# Shaping a minibinder against an Enterococcus acetyltransferase

The target is a GNAT family acetyltransferase from Enterococcus cecorum: MTVTEEELLAQGYRKYTGEKVDIYYNRNICEHVSNCVRGNPQVFEVGRKPWILSDNGEAQEVMRVVNTCTTGALKYVYKGENEMEFRLEENRFALLDGDKEIGEMTWSLGDSQIMIIDHTFVDPGYRGQGLAEQLVAHGVAFAREHHYQVIPLCPFAKKEFSQKSEYQDVLRK

The starting design is a 68-residue minibinder: MLKKILYQIKIYYRIAKKYYRRYKKAKKKKDPPYRREYYKQYIYYSRELYRRIKIYIYLIKLRRKRRQ

A model of the two together, with the target as the first chain:
Amino acid sequence: MTVTEEELLAQGYRKYTGEKVDIYYNRNICEHVSNCVRGNPQVFEVGRKPWILSDNGEAQEVMRVVNTCTTGALKYVYKGENEMEFRLEENRFALLDGDKEIGEMTWSLGDSQIMIIDHTFVDPGYRGQGLAEQLVAHGVAFAREHHYQVIPLCPFAKKEFSQKSEYQDVLRK
Amino acid sequence: MLKKILYQIKIYYRIAKKYYRRYKKAKKKKDPPYRREYYKQYIYYSRELYRRIKIYIYLIKLRRKRRQ
Repeated sequence: MTVTEEELLAQGYRKYTGEKVDIYYNRNICEHVSNCVRGNPQVFEVGRKPWILSDNGEAQEVMRVVNTCTTGALKYVYKGENEMEFRLEENRFALLDGDKEIGEMTWSLGDSQIMIIDHTFVDPGYRGQGLAEQLVAHGVAFAREHHYQVIPLCPFAKKEFSQKSEYQDVLRK
Repeated sequence: MLKKILYQIKIYYRIAKKYYRRYKKAKKKKDPPYRREYYKQYIYYSRELYRRIKIYIYLIKLRRKRRQ
């Protein structure tokens, strides 16, 4: 989560509470693009009171639909536990939501001690949940276990290594 | 300096080639978002490679001037 509830309310967002996902809507920003209604009419139904019912959809689908809003009139706060799987494969971690692969972090080996992180990707509909950060964290743990020094070449990994002092023990200078 | 830049050129070339290969194969094994992402990675690493090649050429020219 990149913005607090307090900040959203101060900006004029109205809260619609759910069990796993709270949805925030700002009427003043909305340009009526209707991606939300088309994306999940059970969750977003014009004319219903309240017109947003977060629990009428699966949490991951609700968050994905909110992320399609081009104006930023819809935001969410996820309150559930992350049930994603981070599966180690040959030179990558696959990020899975059940049986659906929704992202990856990949590397190339330089020499026997160099791990070059070259790609970090999370499906746009799953962004805002800290998943890309967790992908890099799994990569760092893997590097520690196997005594690699990391070259974070992909832009996201570069940013994470520049911001997190706890990753410096594996950073290739 | 020349050894470090040359190493980087080799690495960026290899990674760009990897993503071009993945891009070409993506329609058989991955949905369209991964195909587009692999092309973006190919472009990104190709640009980084080009920058290193320019630096390398400049350094070679500079080294040759010092010998004269």

The site is mostly strand, with acidic Glu101, Glu104 and Asp118 near the rings of His119 and Phe121, and a hydrophobic stretch including Ile116, Leu153 and Pro155. The binder covers it with two helices and their connecting loop. Every structure and binding effect here is computed, not measured.

Each trial modifies the working design, the best so far. Residues numbered above 68 always belong to the target; lower numbers are the binder's unless stated otherwise.

## 1. What do Tyr34→Thr and Tyr45→Phe do?

The pair is predicted to bind more weakly. In the loop, Tyr34 hydrogen-bonds to Glu101 and the Gly103 backbone and rests against Phe121, whereas threonine makes no lasting contact. Tyr45, in the second helix, gives up its hydrogen bond to the Asp118 backbone. The binder shifts pose, putting Phe45 against the target's Val37, Arg38 and Pro41.

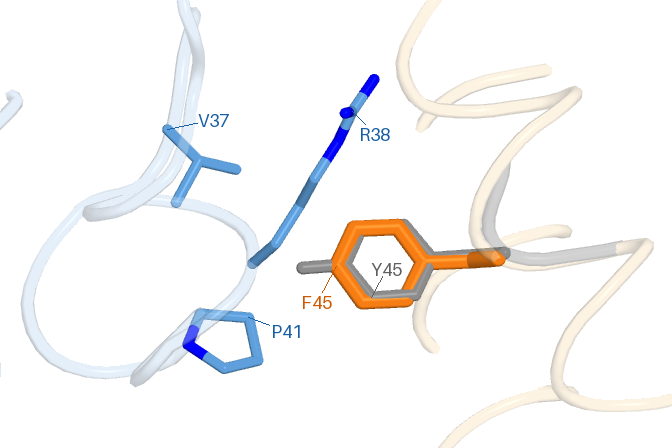
Tyr45→Phe near target Val37, Arg38 and Pro41, with the old binder overlaid on the new pose (old side chain gray, new orange, target blue). In every panel, a dashed line is a polar contact in that particular model; some don't hold up in repeat predictions, and the text doesn't count them.

## 2. How does Gln8→Leu fare?

Predicted binding is stronger, and this becomes the working design. Neither side chain keeps contact with the target, though Gln41 gains a hydrogen bond to His119. Leucine may stabilize the first helix, but the contacts offer no direct explanation.

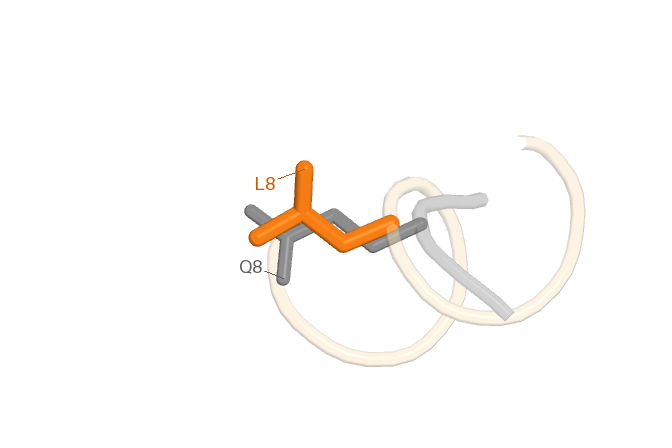
Gln8→Leu, with no target residue close enough to draw.

## 3. What happens with Tyr34→Asp?

This variant is a much poorer predicted binder, with no reliable placement on the target. Aspartate removes the ring that lay against Glu101, Glu104 and Phe121, and its negative charge would probably be repelled by those glutamates.

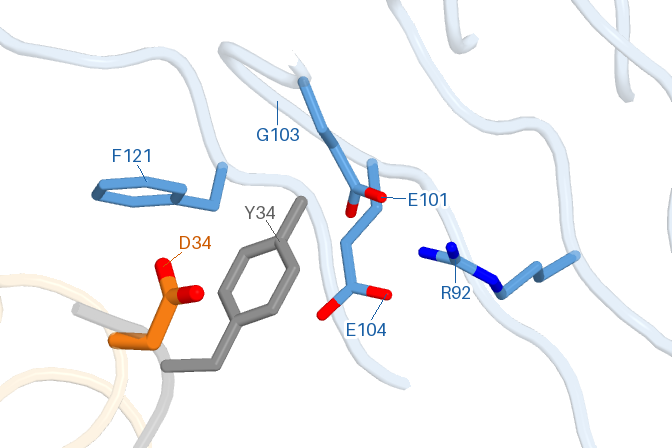
Tyr34→Asp with target Arg92, Glu101, Gly103, Glu104 and Phe121.

## 4. What about Ile15→Val with Tyr34→His?

The design is predicted to bind worse. Val15, in the first helix, keeps isoleucine's contact with Asp118 and adds Leu153. His34, however, holds none of tyrosine's contacts, and Tyr38 loses its hydrogen bond to Glu104. The loop substitution is the likelier cause, suggesting that an aromatic ring alone is insufficient there.

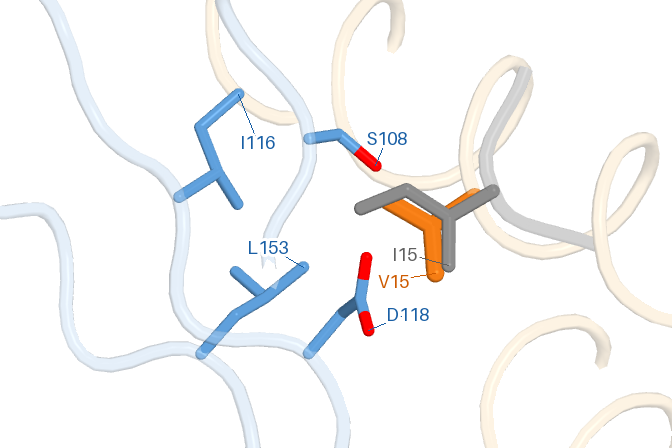
Ile15→Val with target Ser108, Ile116, Asp118 and Leu153.

## 5. What does Pro32→Lys do?

Predicted binding is about the same, so the working design stays. Neither residue at this loop position engages the target. The hydrogen bond from Gln41 to His119 disappears, hinting that it contributes little.

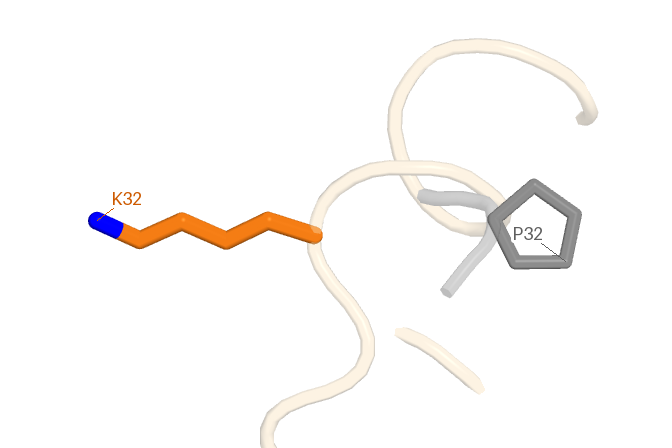
Pro32→Lys, with the old binder overlaid on the new pose and no target residue close enough to draw.

## 6. How do Asp31→Glu and Tyr44→Phe fare?

They leave predicted binding essentially unchanged and are not kept. Loop position 31 stays out of contact. In the second helix, Phe44 rests on Pro155 as tyrosine did, so that hydroxyl seems dispensable, although neighbouring Tyr45 loses a hydrogen bond to the Cys154 backbone.

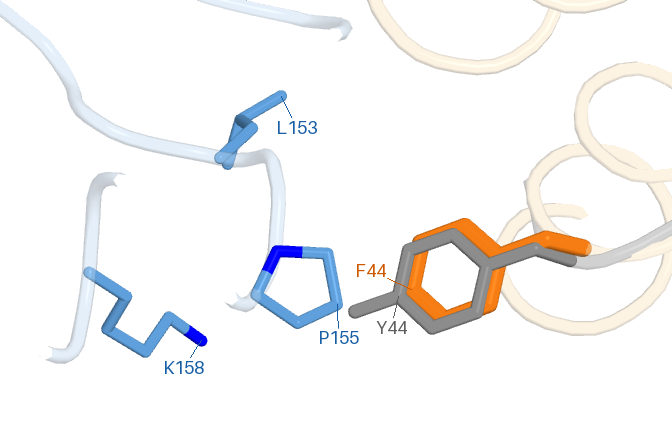
Tyr44→Phe with target Leu153, Pro155 and Lys158.

## 7. What follows from Arg14→Asp and Tyr19→Asp?

The variant is predicted to bind far more weakly. Both residues sit in the first helix, where Arg14 hydrogen-bonds to the Leu109 backbone, and Tyr19 bonds to Thr106 and Asp118 while lying against His119. Neither aspartate holds a contact. Short, negative side chains probably suit the surroundings of Asp118 poorly, though their individual effects cannot be separated.

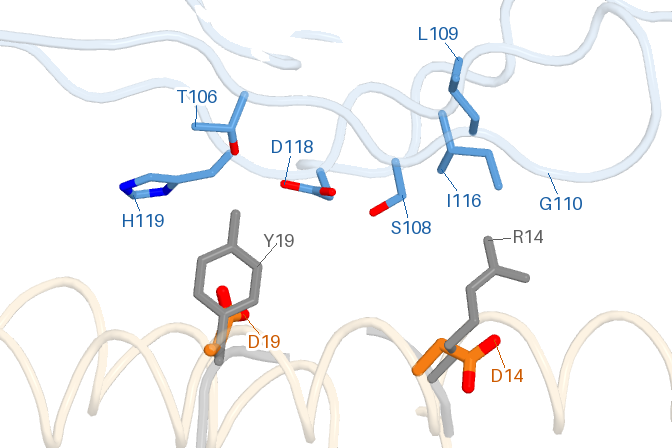
Arg14→Asp and Tyr19→Asp with target Thr106, Leu109, Asp118 and His119.

## 8. What do Pro32→Ser and Glu37→Arg do?

Predicted binding is much weaker. Ser32 remains out of contact, while Arg37, early in the second helix, keeps glutamate's contact with Phe121 and adds His119. These contacts do not explain the drop, and an added positive charge evidently guarantees nothing at this acidic site.

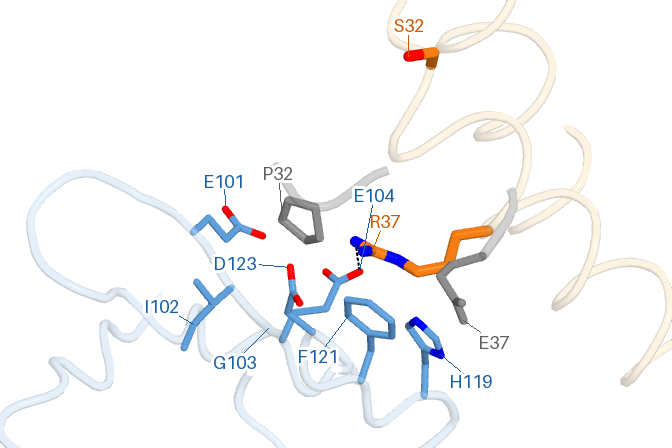
Glu37→Arg and Pro32→Ser with target Glu101, Glu104, His119 and Phe121.

## 9. What about Pro32→Lys, Glu37→Ser and Tyr44→His?

Together they make a poorer predicted binder. Ser37 stays against Phe121 and hydrogen-bonds to His119, while Gln41 loses its bond to that histidine. Lys32, harmless alone, stays out of contact. His44 still meets Pro155, and a smaller, more polar ring may cover it less well, but the cause is uncertain.

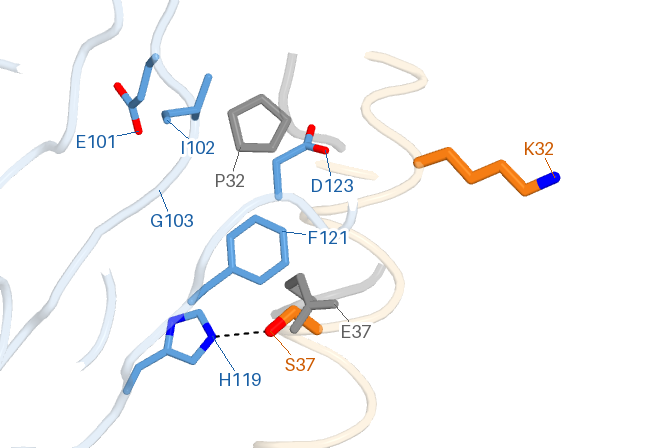
Glu37→Ser and Pro32→Lys with target Glu101, His119 and Phe121.

## 10. How do Arg14→Glu and Tyr34→Lys fare?

This pair is predicted to bind worse. Glu14 loses arginine's bond to the Leu109 backbone. Lys34 forms a salt bridge with Glu101, but abandons tyrosine's contacts with Gly103 and Phe121 and approaches the like-charged Arg92. The salt bridge apparently cannot offset the combined losses.

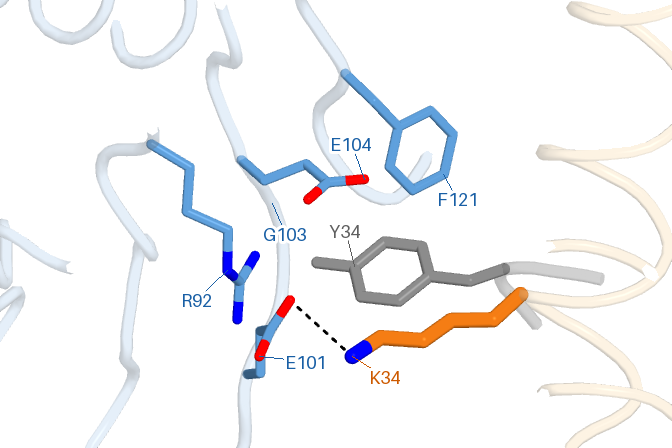
Tyr34→Lys with target Arg92, Glu101, Gly103, Glu104 and Phe121.

## 11. What happens with Tyr34→Leu?

Predicted binding is far weaker, and the binder has no dependable pose. Leucine offers hydrophobic bulk but cannot hydrogen-bond to Glu101 or Gly103 through its side chain. The site seems to need tyrosine's combination of a flat ring and a polar tip.

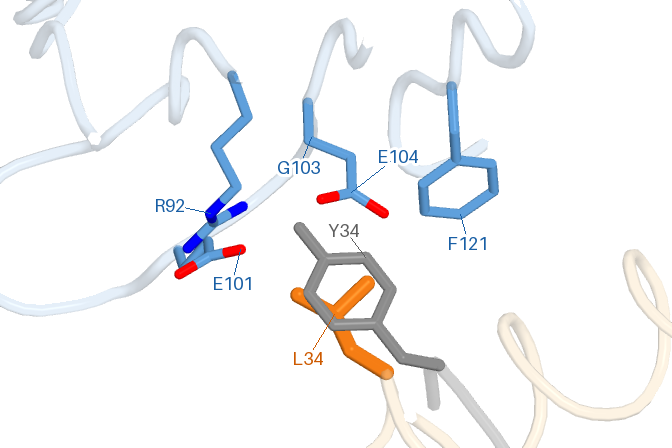
Tyr34→Leu with target Arg92, Glu101, Gly103, Glu104 and Phe121.

## 12. What do Tyr19→Met and Glu37→Ser do?

The result is predicted to bind more tightly and becomes the working design. Met19 gives up tyrosine's hydrogen bonds but still lies against Asp118 and His119. Ser37 keeps the Phe121 contact, bonds to His119 and removes a negative charge near an acidic surface. Lys18, Pro33 and Tyr38 also settle against Asp118, Phe121 and His119, respectively. Ser37 appeared in the weaker variant of trial 9 too, so neither substitution can claim the gain alone.

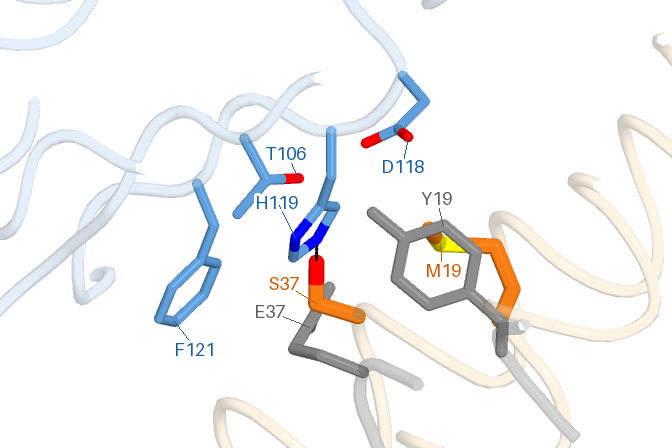
Tyr19→Met and Glu37→Ser with target Thr106, Asp118, His119 and Phe121.

## 13. How does Arg63→Trp fare?

Predicted binding hardly moves, and the substitution is dropped. This position lies near the far end of the second helix, where neither side chain engages the target.

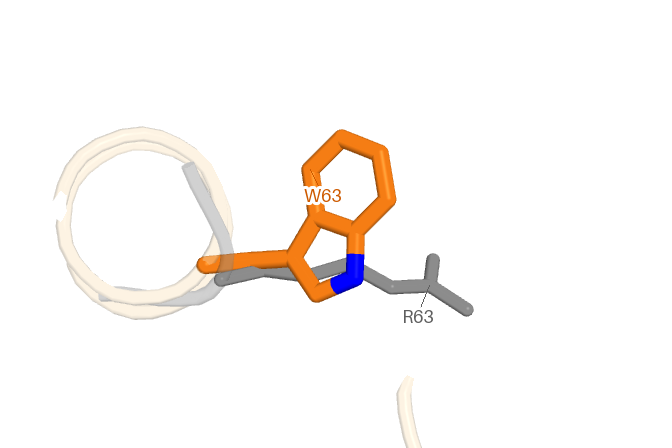
Arg63→Trp, with no target residue close enough to draw.

## 14. What about Tyr7→Ile, Pro33→Lys and Gln41→Ser?

The trio gives a better predicted binder and becomes the working design. Lys33 trades proline's contact with Phe121 for a place against Glu101, hydrogen-bonding to its backbone; a positive side chain plausibly suits that acidic spot. Ile7 loses tyrosine's glancing contacts with Ile114 and Ile151, and the smaller Ser41 only brushes His119. Meanwhile, Ile11 and Ile15 gain contact with Leu153. Any of the three substitutions could contribute.

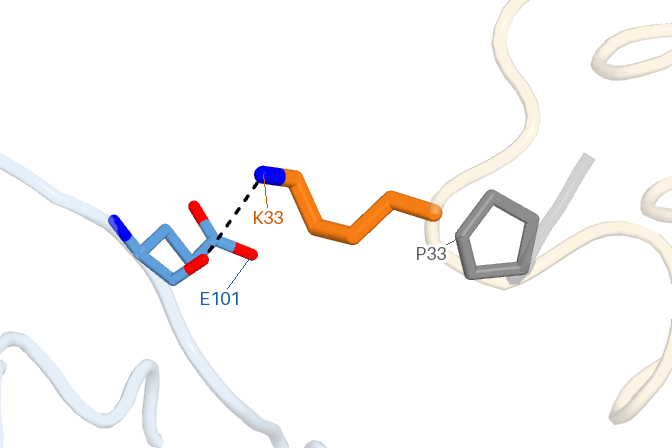
Pro33→Lys with target Glu101, the old binder overlaid on the new pose.

## 15. What follows from Arg14→Gln, Tyr38→Trp and Ser41→Asn?

The variant is predicted to bind more weakly. Trp38, in the second helix, preserves tyrosine's bond to Glu104 and adds one to His119, while Asn41 only grazes its target neighbours. Gln14 loses the bond to the Leu109 backbone. Every replacement of Arg14 has done so, making it a reasonable suspect, though it was never changed alone.

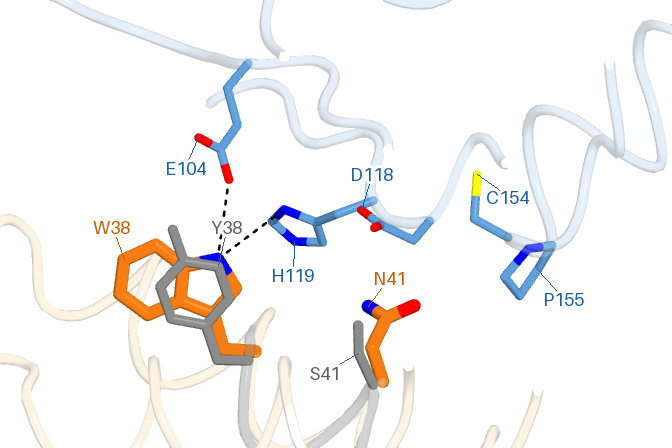
Tyr38→Trp and Ser41→Asn with target Glu104, Asp118, His119, Cys154 and Pro155.

## 16. What do Ile11→Met, Lys18→Ile and Arg22→Asn do?

With these first-helix substitutions the design is predicted to bind far worse, and its placement becomes uncertain. Lys18 forms a salt bridge with Asp118 and hydrogen-bonds to Ser108 and the Trp107 backbone, which isoleucine's side chain cannot do. That is probably the main loss, although Ile11 also sat against Ile116 and Leu153, and Arg22 skimmed Glu104 and Thr106.

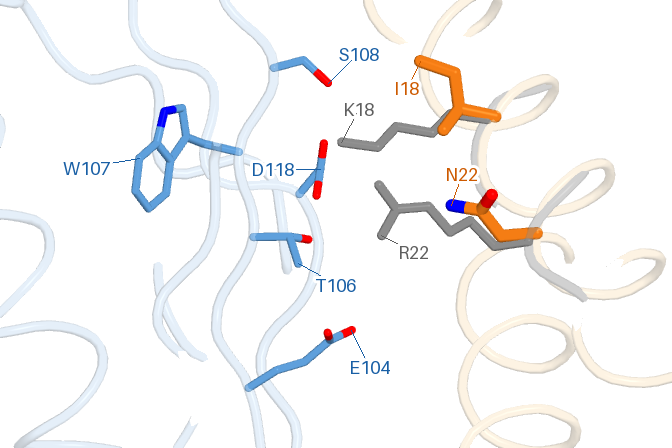
Lys18→Ile and Arg22→Asn with target Glu104, Thr106, Trp107, Ser108 and Asp118, the variant overlaid on the earlier design's pose.

## 17. How does Lys40→Asp fare?

Predicted binding stays about level, so the working design stands. Neither side chain at this second-helix position holds a target contact, which probably explains why reversing the charge is tolerated.

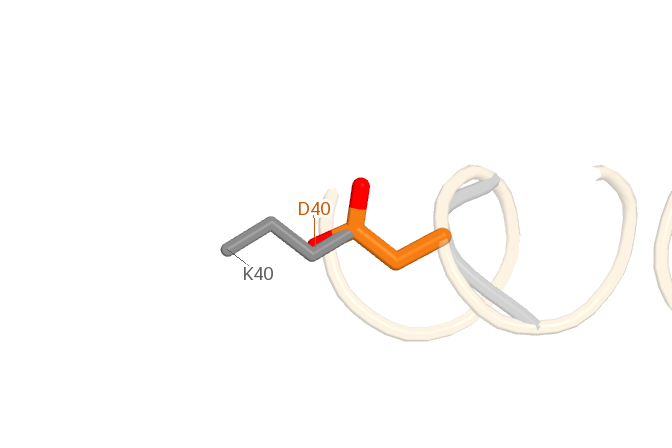
Lys40→Asp, with no target residue close enough to draw.

## The final design and what this target wants

The best design comes from trial 14 and carries Tyr7→Ile, Gln8→Leu, Tyr19→Met, Pro33→Lys, Glu37→Ser and Gln41→Ser. It is predicted to bind much more tightly than the starting design, with a confidently modelled interface.

Its sequence is: MLKKILILIKIYYRIAKKMYRRYKKAKKKKDPKYRRSYYKSYIYYSRELYRRIKIYIYLIKLRRKRRQ

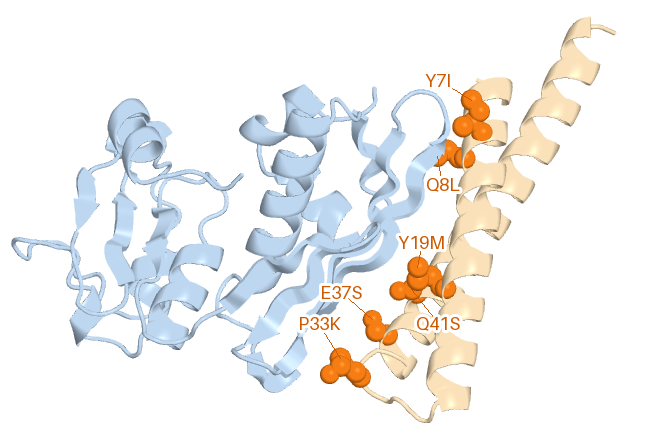
The final complex, with the target pale blue, the binder pale orange and side chains that differ from the start as orange spheres.

The predictions most clearly favor tyrosine at binder position 34, with its ring against the target's strands and hydrogen bonds to Glu101 and Gly103. Beside it, Lys33 suits Glu101.

Along the first helix, they favor long, positive side chains at 14 and 18, reaching the Leu109 backbone and Asp118. Hydrophobic Ile11, Tyr12 and Ile15 cover the patch around Ile116 and Leu153, while Met19 lies over Asp118 and His119. Leucine at 8 helps without a direct contact.

Along the second helix, the favored design has a small, polar Ser37 at His119, Tyr38 bonding to Glu104, tyrosine or phenylalanine at 44 against Pro155, and Tyr45 bonding to the backbones of Asp118 and Cys154. Much of this evidence comes from combined substitutions, so individual preferences remain tentative.

The predictions argue against replacing Tyr34, removing the positive charges at 14 and 18, or putting acidic side chains at 14, 19 or 34. Substitutions away from the interface, at 40 and 63, make little predicted difference.